Nanobody design against a bacterial thioesterase domain-containing protein

Target sequence: MDNVAGRGITKDTLMEALGIQVVELNEQRVVATMPVMEATRQPFGMLHGGASVALAETVASVGTFNLIDQANQRAVGLEINANHIRGKRDGIVTAVGIPLHKGRTTMVWDIKIMDENEKLICVSRCTMAIVNINRER

Starting nanobody, numbered sequentially along the chain: EVQLQESGGGLVQAGGSLRLSCAASGSISRIFLMGWYRQAPGKQREVVAVIRSNGNAYYVDSVKGRFTISRDNAKNTVYLQMNSLKPEDTAVYYCNVKIVTPELKSEWGKGTLVTVSS

The predicted pose of the binder on its target:
């Protein structure tokens, strides 16, 4: 998203606030990173589960937008769920999103978030709605 | 099939400085994350500093202001400048890189020993 547009579109956004960076974006997958830092920690010093969910949704949103007609459509979050497997105190996590379903009006993504040792931090599934921006509803 | 060569460890007096290097070679597709980790005797390996391809760096609180991570993308090399060293910085320091491959694999160096004497 930030790399594709190239216009600082992440400024004053949740992506910027959480330090989310997309590092790979193609038809097969999306890869993004997020640091464990003050803005992404919960009160006991571990990575906040909600920050992991925000990373997962970002991956699905960016991935869906990359695969649709960007001139006439947008991707909007419809549903997300997550299971938090391991805590993390410091460092950076990596999310990998794979499309499970690429439909006309929805896409479903599988997202795994891992530490530097490929240990699972969080697993998530996210459904994105594809909406037309040139039509009133 | 990425090889990591660490260097720069050694024995240093408290208050001194060392610079660690880790050069990556081999079948390098694209390294998107590089970092330094350390393991003191009897302790778990911990992150020291990590740097993303865009130069953003993150540090554990105990080294902030004293250590600086940097990378030279042309040489696929990551550096750790360690200043104001303390005895509690004594550890084996490991380089880690993450590479854009189908498996998204991490590669670890063999480690370089840093000993800080009082």
């Amino acid at each position: 998203m930030d790399n594709v547009a190239g216009r600082g579109i992440t400024k004053d956004t949740l992506m910027e606030a959480l330090g989310i960076q997309v590092v790979e974006l193609n038809e097969q997958r999306v890869v993004a990173t997020m640091p464990v830092m003050e803005a992404t920690r919960q009160p006991f010093g571990m990575l906040h589960g909600g920050a992991s969910v925000a990373l997962a949704e970002t991956v699905a949103s960016v991935g869906t937008f990359n695969l649709i007609d960007q001139a006439n459509q947008r991707a909007v979050g419809l549903e997300i769920n997550a299971n938090h497997i391991r805590g993390k105190r410091d460092g950076i996590v990596t999310a990998v999103g794979i499309p499970l379903h690429k439909g006309r009006t929805t896409m479903v993504w599988d997202i795994k978030i891992m530490d530097e040792n490929e240990k699972l931090i969080c697993v998530s599934r996210c459904t994105m709605a594809i909406v037309n921006i040139n039509r009133e509803r | 099939e990425v090889q990591l060569q660490e260097s720069g460890g050694g024995l240093v007096q408290a208050g001194g400085s060392l610079r660690l290097s880790c050069a990556a070679s081999g079948s390098i597709s694209r390294i998107f994350l590089m970092g330094w980790y350390r393991q003191a005797p009897g302790k778990q390996r911990e992150v020291v500093a990590v740097i993303r391809s865009n130069g953003n760096a993150y540090y554990v609180d105990s080294v902030k202001g004293r250590f600086t991570i940097s990378r030279d993308n042309a040489k696929n090399t990551v550096y750790l400048q360690m200043n104001s060293l303390k005895p509690e910085d004594t550890a084996v320091y490991y380089c880690n890189v993450k590479i854009v491959t189908p498996e998204l694999k991490s590669e670890w160096g063999k480690g370089t020993l840093v000993t800080v004497s009082s």

None of these binders was made or assayed, and all structures and binding outcomes are computed predictions.

Trial 1. The predicted outcome of p.Tyr58Gly + p.Val100Pro for engagement of the target was a loss, so the starting design remained the incumbent. The binder's Tyr58, in CDR2, had rested against target Pro35 and Ile92, whereas glycine, with no side chain, only grazed Gly91. In CDR3, Pro100 kept the valine's contact with target Glu24. Framework Val47 also shifted from target Asp90 and Gly91 to Glu116. Removing the aromatic ring was a plausible cause, but neither mutation was tested alone.

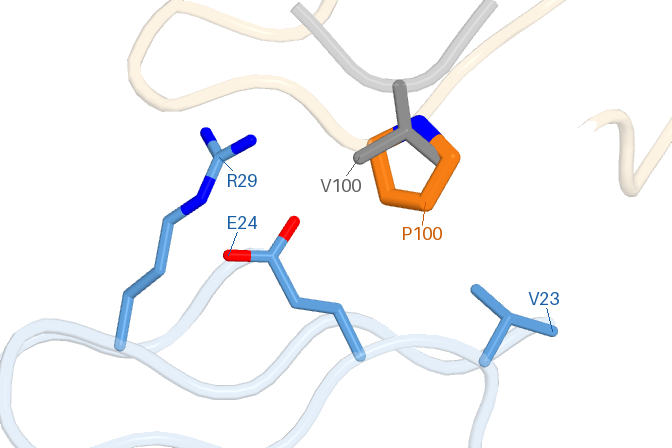
The p.Val100Pro site beside target Val23, Glu24 and Arg29, with the old side chain gray, the new one orange and target residues blue. In every panel, a dashed line is a polar contact in that particular model; only those that persist from model to model count as bonds in the text.

Trial 2. The binder was changed by p.Leu104Trp. What followed for modelled binding was severe impairment, and the mutation was dropped. Leu104 in CDR3 had lain against Arg29, Val31 and Val96 on the target's strands. With tryptophan, the complex could not be modelled reliably. The large, rigid indole may not have fitted a patch that accommodated leucine.

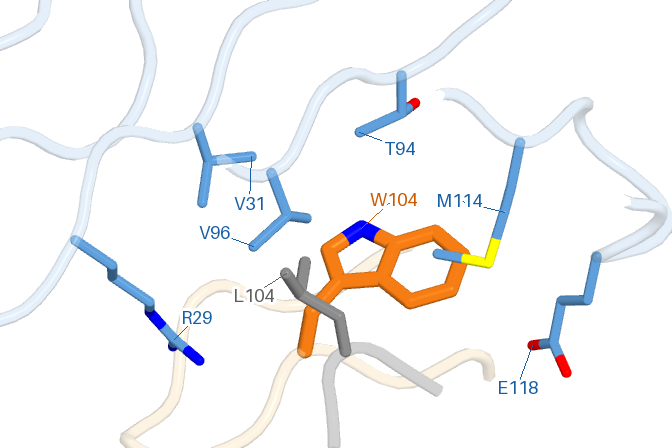
The p.Leu104Trp site with target Arg29, Val31, Thr94 and Val96.

Trial 3. If p.Asn54Asp + p.Thr101Gly were made, binding would probably be improved, according to the prediction, and this design became the incumbent. In CDR2, Asp54 sat against target Gln21, which the asparagine had only brushed. In CDR3, Gly101 preserved the backbone hydrogen bond to target Arg29, an interaction that needed no threonine side chain. Meanwhile, binder Leu104 lost touch with Arg29 and Val96, and Ser106 gave up its side-chain hydrogen bond to target Glu118. The contacts did not clearly explain the gain, and neither mutation could be credited separately.

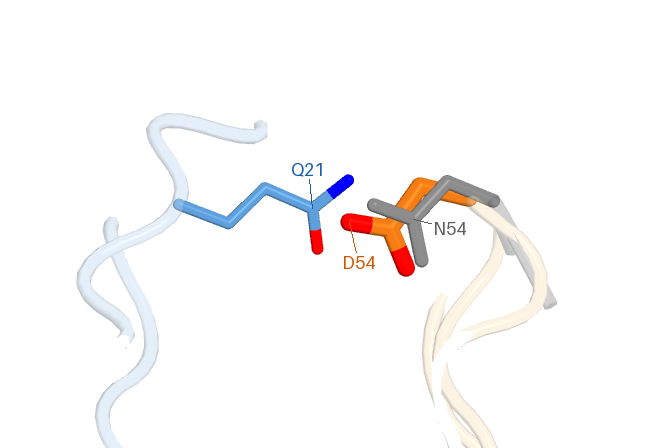
The p.Asn54Asp site next to target Gln21.

Trial 4. In silico, p.Ser53Pro left affinity for the target about the same, and it was not adopted. Ser53 in CDR2 had hydrogen-bonded to target Gln21, while proline made no lasting contact. Binder Asp54 formed a hydrogen bond to Gln21 instead, Leu33 reached target Thr33, and Lys98 bonded to the backbone of target Asp115. These additions may have offset the missing hydroxyl.

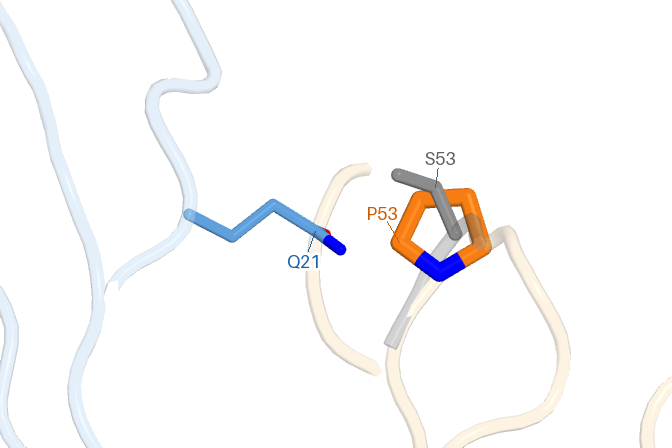
The p.Ser53Pro site next to target Gln21.

Trial 5. For p.Arg52Asp, the expected consequence for complex formation was a large loss, and the incumbent stood. Arg52 in CDR2 had hydrogen-bonded to target Gln21 and the backbone of Gly19 while lying along Gln21 and Ile92. Aspartate scarcely reached Gln21. Short and negatively charged, it could neither span that distance nor donate a hydrogen bond to a backbone carbonyl, which probably accounted for the loss.

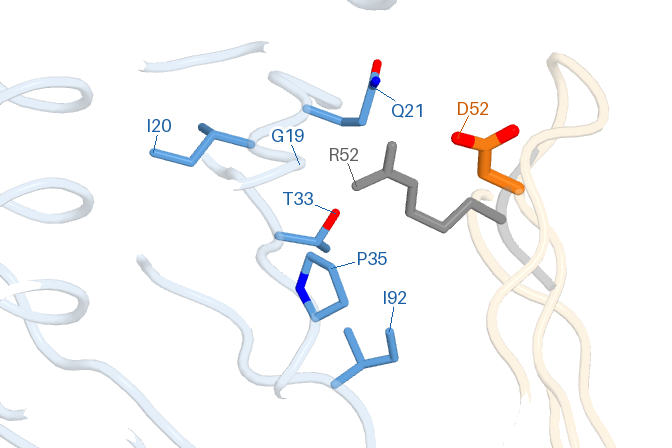
The p.Arg52Asp site with target Gly19, Gln21, Thr33 and Ile92.

Trial 6. The computed outcome of p.Phe32Tyr for engagement of the target was essentially no change, so phenylalanine was retained. Phe32 in CDR1 had covered Val23, Thr33 and Thr94 on the target's strands. Tyrosine still covered Val23 and Thr33, but not Thr94. The shared aromatic ring seemed to do the useful work, and the added hydroxyl found no hydrogen-bonding partner on the target.

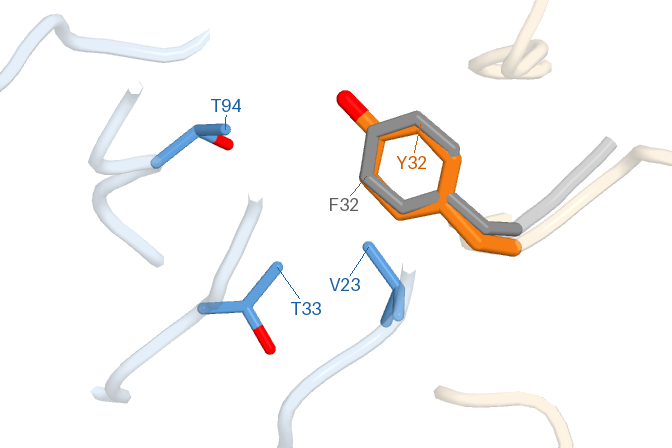
The p.Phe32Tyr site with target Val23, Thr33 and Thr94.

Trial 7. The mutation p.Phe32Leu was introduced. Predicted binding was strongly impaired, and the incumbent was kept. Of the target residues under the ring, leucine reached only Val23. Binder Leu33 and Arg52 also came away from target Ile92, and Pro102 lost its backbone hydrogen bond to Arg29, although Leu104 and Ser106 regained contacts. Hydrophobicity alone appeared insufficient here, perhaps because a broad, flat ring also helped to seat the neighbouring loops.

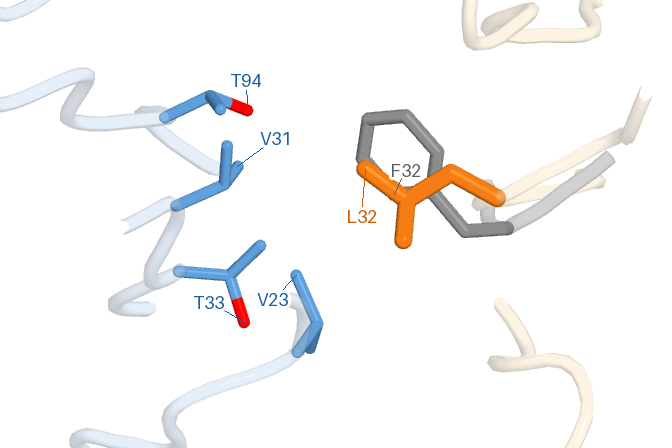
The p.Phe32Leu site with target Val23, Val31, Thr33 and Thr94.

Trial 8. With p.Tyr58Met + p.Leu104Trp, binding was predicted to be badly compromised, and the pair was rejected. Met58 matched the tyrosine's contacts in the incumbent, with target Pro35, Met37 and Ile92. Trp104 left the leucine's partner, target Val31, for Thr94 and Met114. Binder Pro102 lost its bond to Arg29, and Val47 parted from Asp90 and Gly91. Trial 2 made tryptophan the likelier cause, though the effect of methionine alone remained unknown.

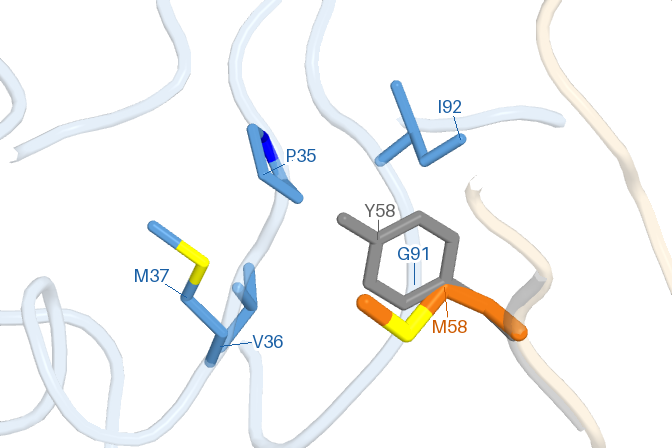
The p.Tyr58Met site with target Pro35, Met37 and Ile92, shown with the old binder laid onto the new pose.

Trial 9. In silico, p.Arg30Pro + p.Tyr58Arg lowered affinity, leaving the incumbent in place. Arg30 in CDR1 had hydrogen-bonded to the backbone of target Val23, which proline could not do. Arg58 kept the tyrosine's partners and added Gly91, but put a charge beside a largely nonpolar patch. Binder Lys64 gained a salt bridge to target Asp90, while Val47 left Asp90 and Gly91, and Arg52 lost its hydrogen bond to Gln21. Either mutation could have been responsible.

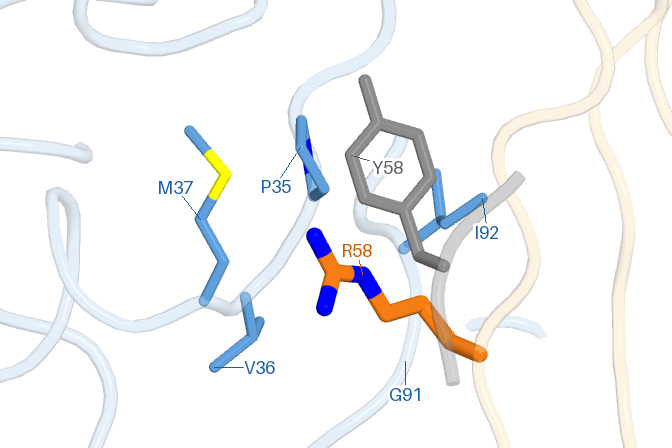
The p.Tyr58Arg site with target Pro35, Met37, Gly91 and Ile92.

Trial 10. The modelled consequence of p.Phe32Thr for complex formation was a large loss, and it was discarded. Phenylalanine had spanned target Val23, Thr33 and Thr94, but the threonine variant gave no dependable binding arrangement. Together with the tyrosine and leucine results, this suggested that the surface needed an aromatic ring, for which a small polar side chain was a poor substitute.

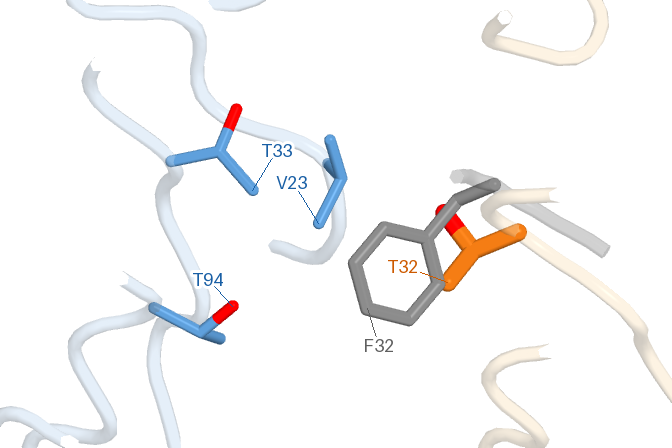
The p.Phe32Thr site with target Val23, Thr33 and Thr94.

Trial 11. The predicted outcome of p.Arg52Asn for engagement of the target was a loss, so arginine stayed. Asparagine still hydrogen-bonded to target Gln21, but reached neither the Gly19 backbone nor Ile92. The drop was smaller than with aspartate, possibly because the neutral amide kept a hydrogen bond and brought no negative charge.

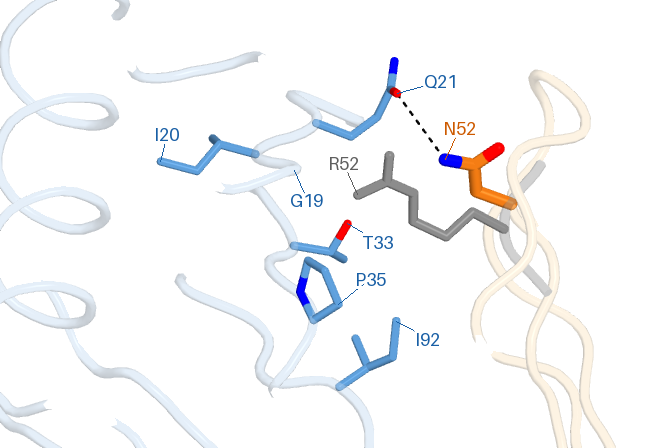
The p.Arg52Asn site with target Gly19, Gln21, Thr33 and Ile92.

Trial 12. The binder was changed by p.Arg52Leu. Computed binding was impaired, and the incumbent was again retained. Leucine leaned on target Gln21 but lost the arginine's hydrogen bonds and its contact with Ile92. All the replacements tried here missed Gly19 and Ile92, suggesting that the site called for both length and a hydrogen-bond-donating tip.

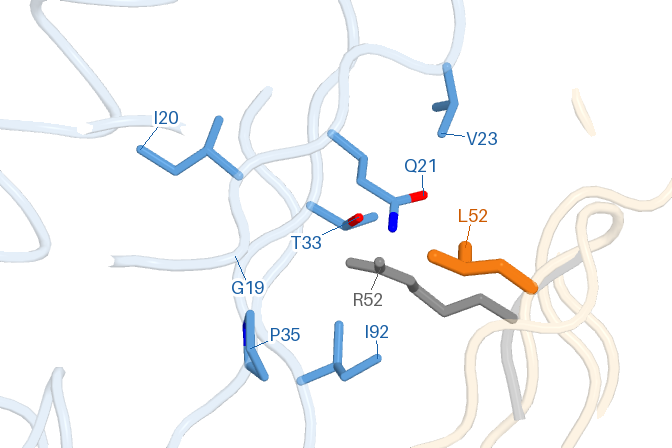
The p.Arg52Leu site with target Gly19, Gln21, Thr33 and Ile92.

Trial 13. If p.Tyr58Trp were made, binding would be expected to weaken, so it was not carried forward. Tryptophan gave up the tyrosine's contacts with target Pro35, Met37 and Ile92 and merely skimmed Gly91. Binder Pro102 also lost its backbone bond to Arg29. The bigger ring apparently could not settle where tyrosine did, so extra bulk produced less contact.

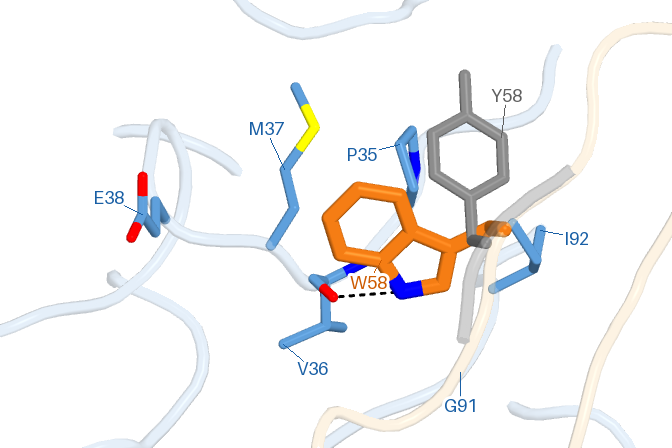
The p.Tyr58Trp site with target Pro35, Met37, Gly91 and Ile92.

Trial 14. In silico, p.Leu104Ile raised affinity, and the variant became the incumbent. Leucine had been touching only target Val31, whereas isoleucine engaged Arg29, Val31 and Val96. Binder Lys98 regained contact with target Thr94, and Ser106 recovered its side-chain hydrogen bond to Glu118. Isoleucine has the same size as leucine but branches nearer the backbone, which may have suited this patch and steadied CDR3.

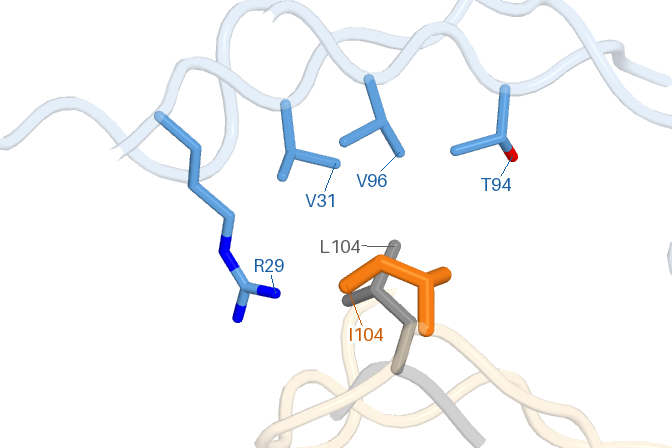
The p.Leu104Ile site with target Arg29, Val31, Thr94 and Val96.

Trial 15. For p.Leu33Phe + p.Asp54Gln, the predicted consequence for complex formation was a large loss, and neither was kept. In CDR1, Phe33 added target Thr33 and Glu116 to the leucine's contact with Ile92. Gln54 only grazed target Gln21, as aspartate had in the incumbent, along with Asp2 and Arg7. New hydrogen bonds formed elsewhere, but binder Lys98 left Thr94, and framework Glu46 came close to the like-charged target Asp90. Crowding or repulsion might have outweighed the added contacts, though the mutations were not separated.

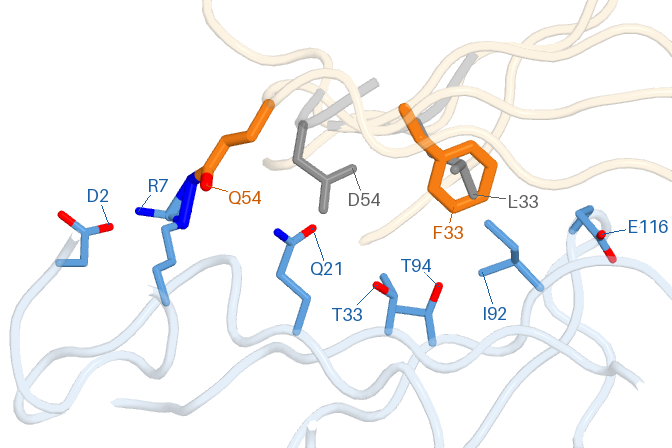
The p.Leu33Phe + p.Asp54Gln sites with target Gln21, Thr33, Ile92 and Glu116.

Trial 16. The predicted outcome of p.Asn56Ser for engagement of the target was an improvement, and this design became the incumbent. Asn56 in CDR2 had made no persistent contact, and serine only lightly met target Gln21. However, binder Asp54 now hydrogen-bonded to Gln21, and Leu33 reached target Thr33. The benefit was probably indirect, with the smaller residue letting the loop settle, although similar contacts had appeared in trial 4 without a net gain.

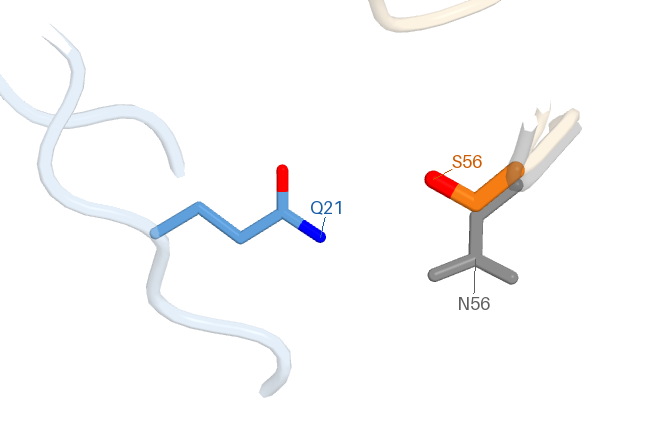
The p.Asn56Ser site next to target Gln21.

The best design overall carried p.Asn54Asp + p.Asn56Ser + p.Thr101Gly + p.Leu104Ile. It was predicted to bind far better than the starting nanobody, and its interface was modelled with confidence.

Final sequence: EVQLQESGGGLVQAGGSLRLSCAASGSISRIFLMGWYRQAPGKQREVVAVIRSDGSAYYVDSVKGRFTISRDNAKNTVYLQMNSLKPEDTAVYYCNVKIVGPEIKSEWGKGTLVTVSS

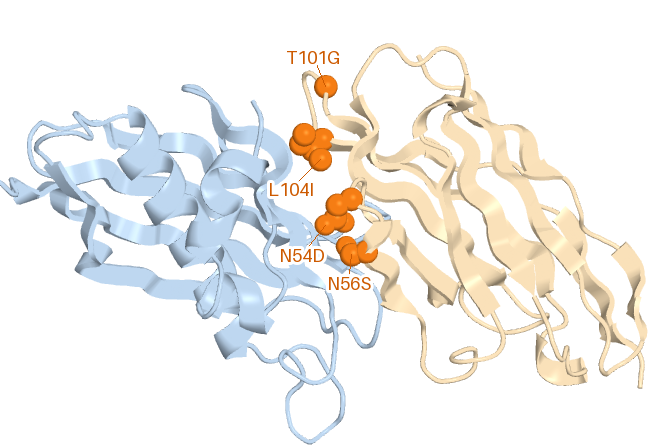
The whole final complex, with the target pale blue, the binder pale orange and side chains that differ from the start as orange spheres.

For this target, the predictions favored phenylalanine or tyrosine at binder position 32, lying over target Val23 and Thr33. They favored arginine at 52, long enough to contact Ile92 and hydrogen-bond to Gln21 and the Gly19 backbone. At 104, isoleucine was preferred against Arg29, Val31 and Val96. Tyrosine at 58, beside Pro35, was never bettered, though only tryptophan was tried there alone. Serine at 56 helped, and Asp54 and Gly101 were favored as a pair.

The final model also relied on backbone hydrogen bonds from binder positions 101 and 102 to target Arg29, and on Lys98 and Ser106 pairing with the acidic loop around Glu116 and Glu118. Binder Leu33 and Val50 provided nonpolar cover for Ile92.

The predictions argued against non-aromatic residues at 32, shorter or especially acidic residues at 52, and tryptophan at 58 or 104. They also disfavored the pairs Gly58 with Pro100, Pro30 with Arg58, and Phe33 with Gln54. Overall, they favored keeping the aromatic and arginine anchors and refining the fit around them without adding bulk.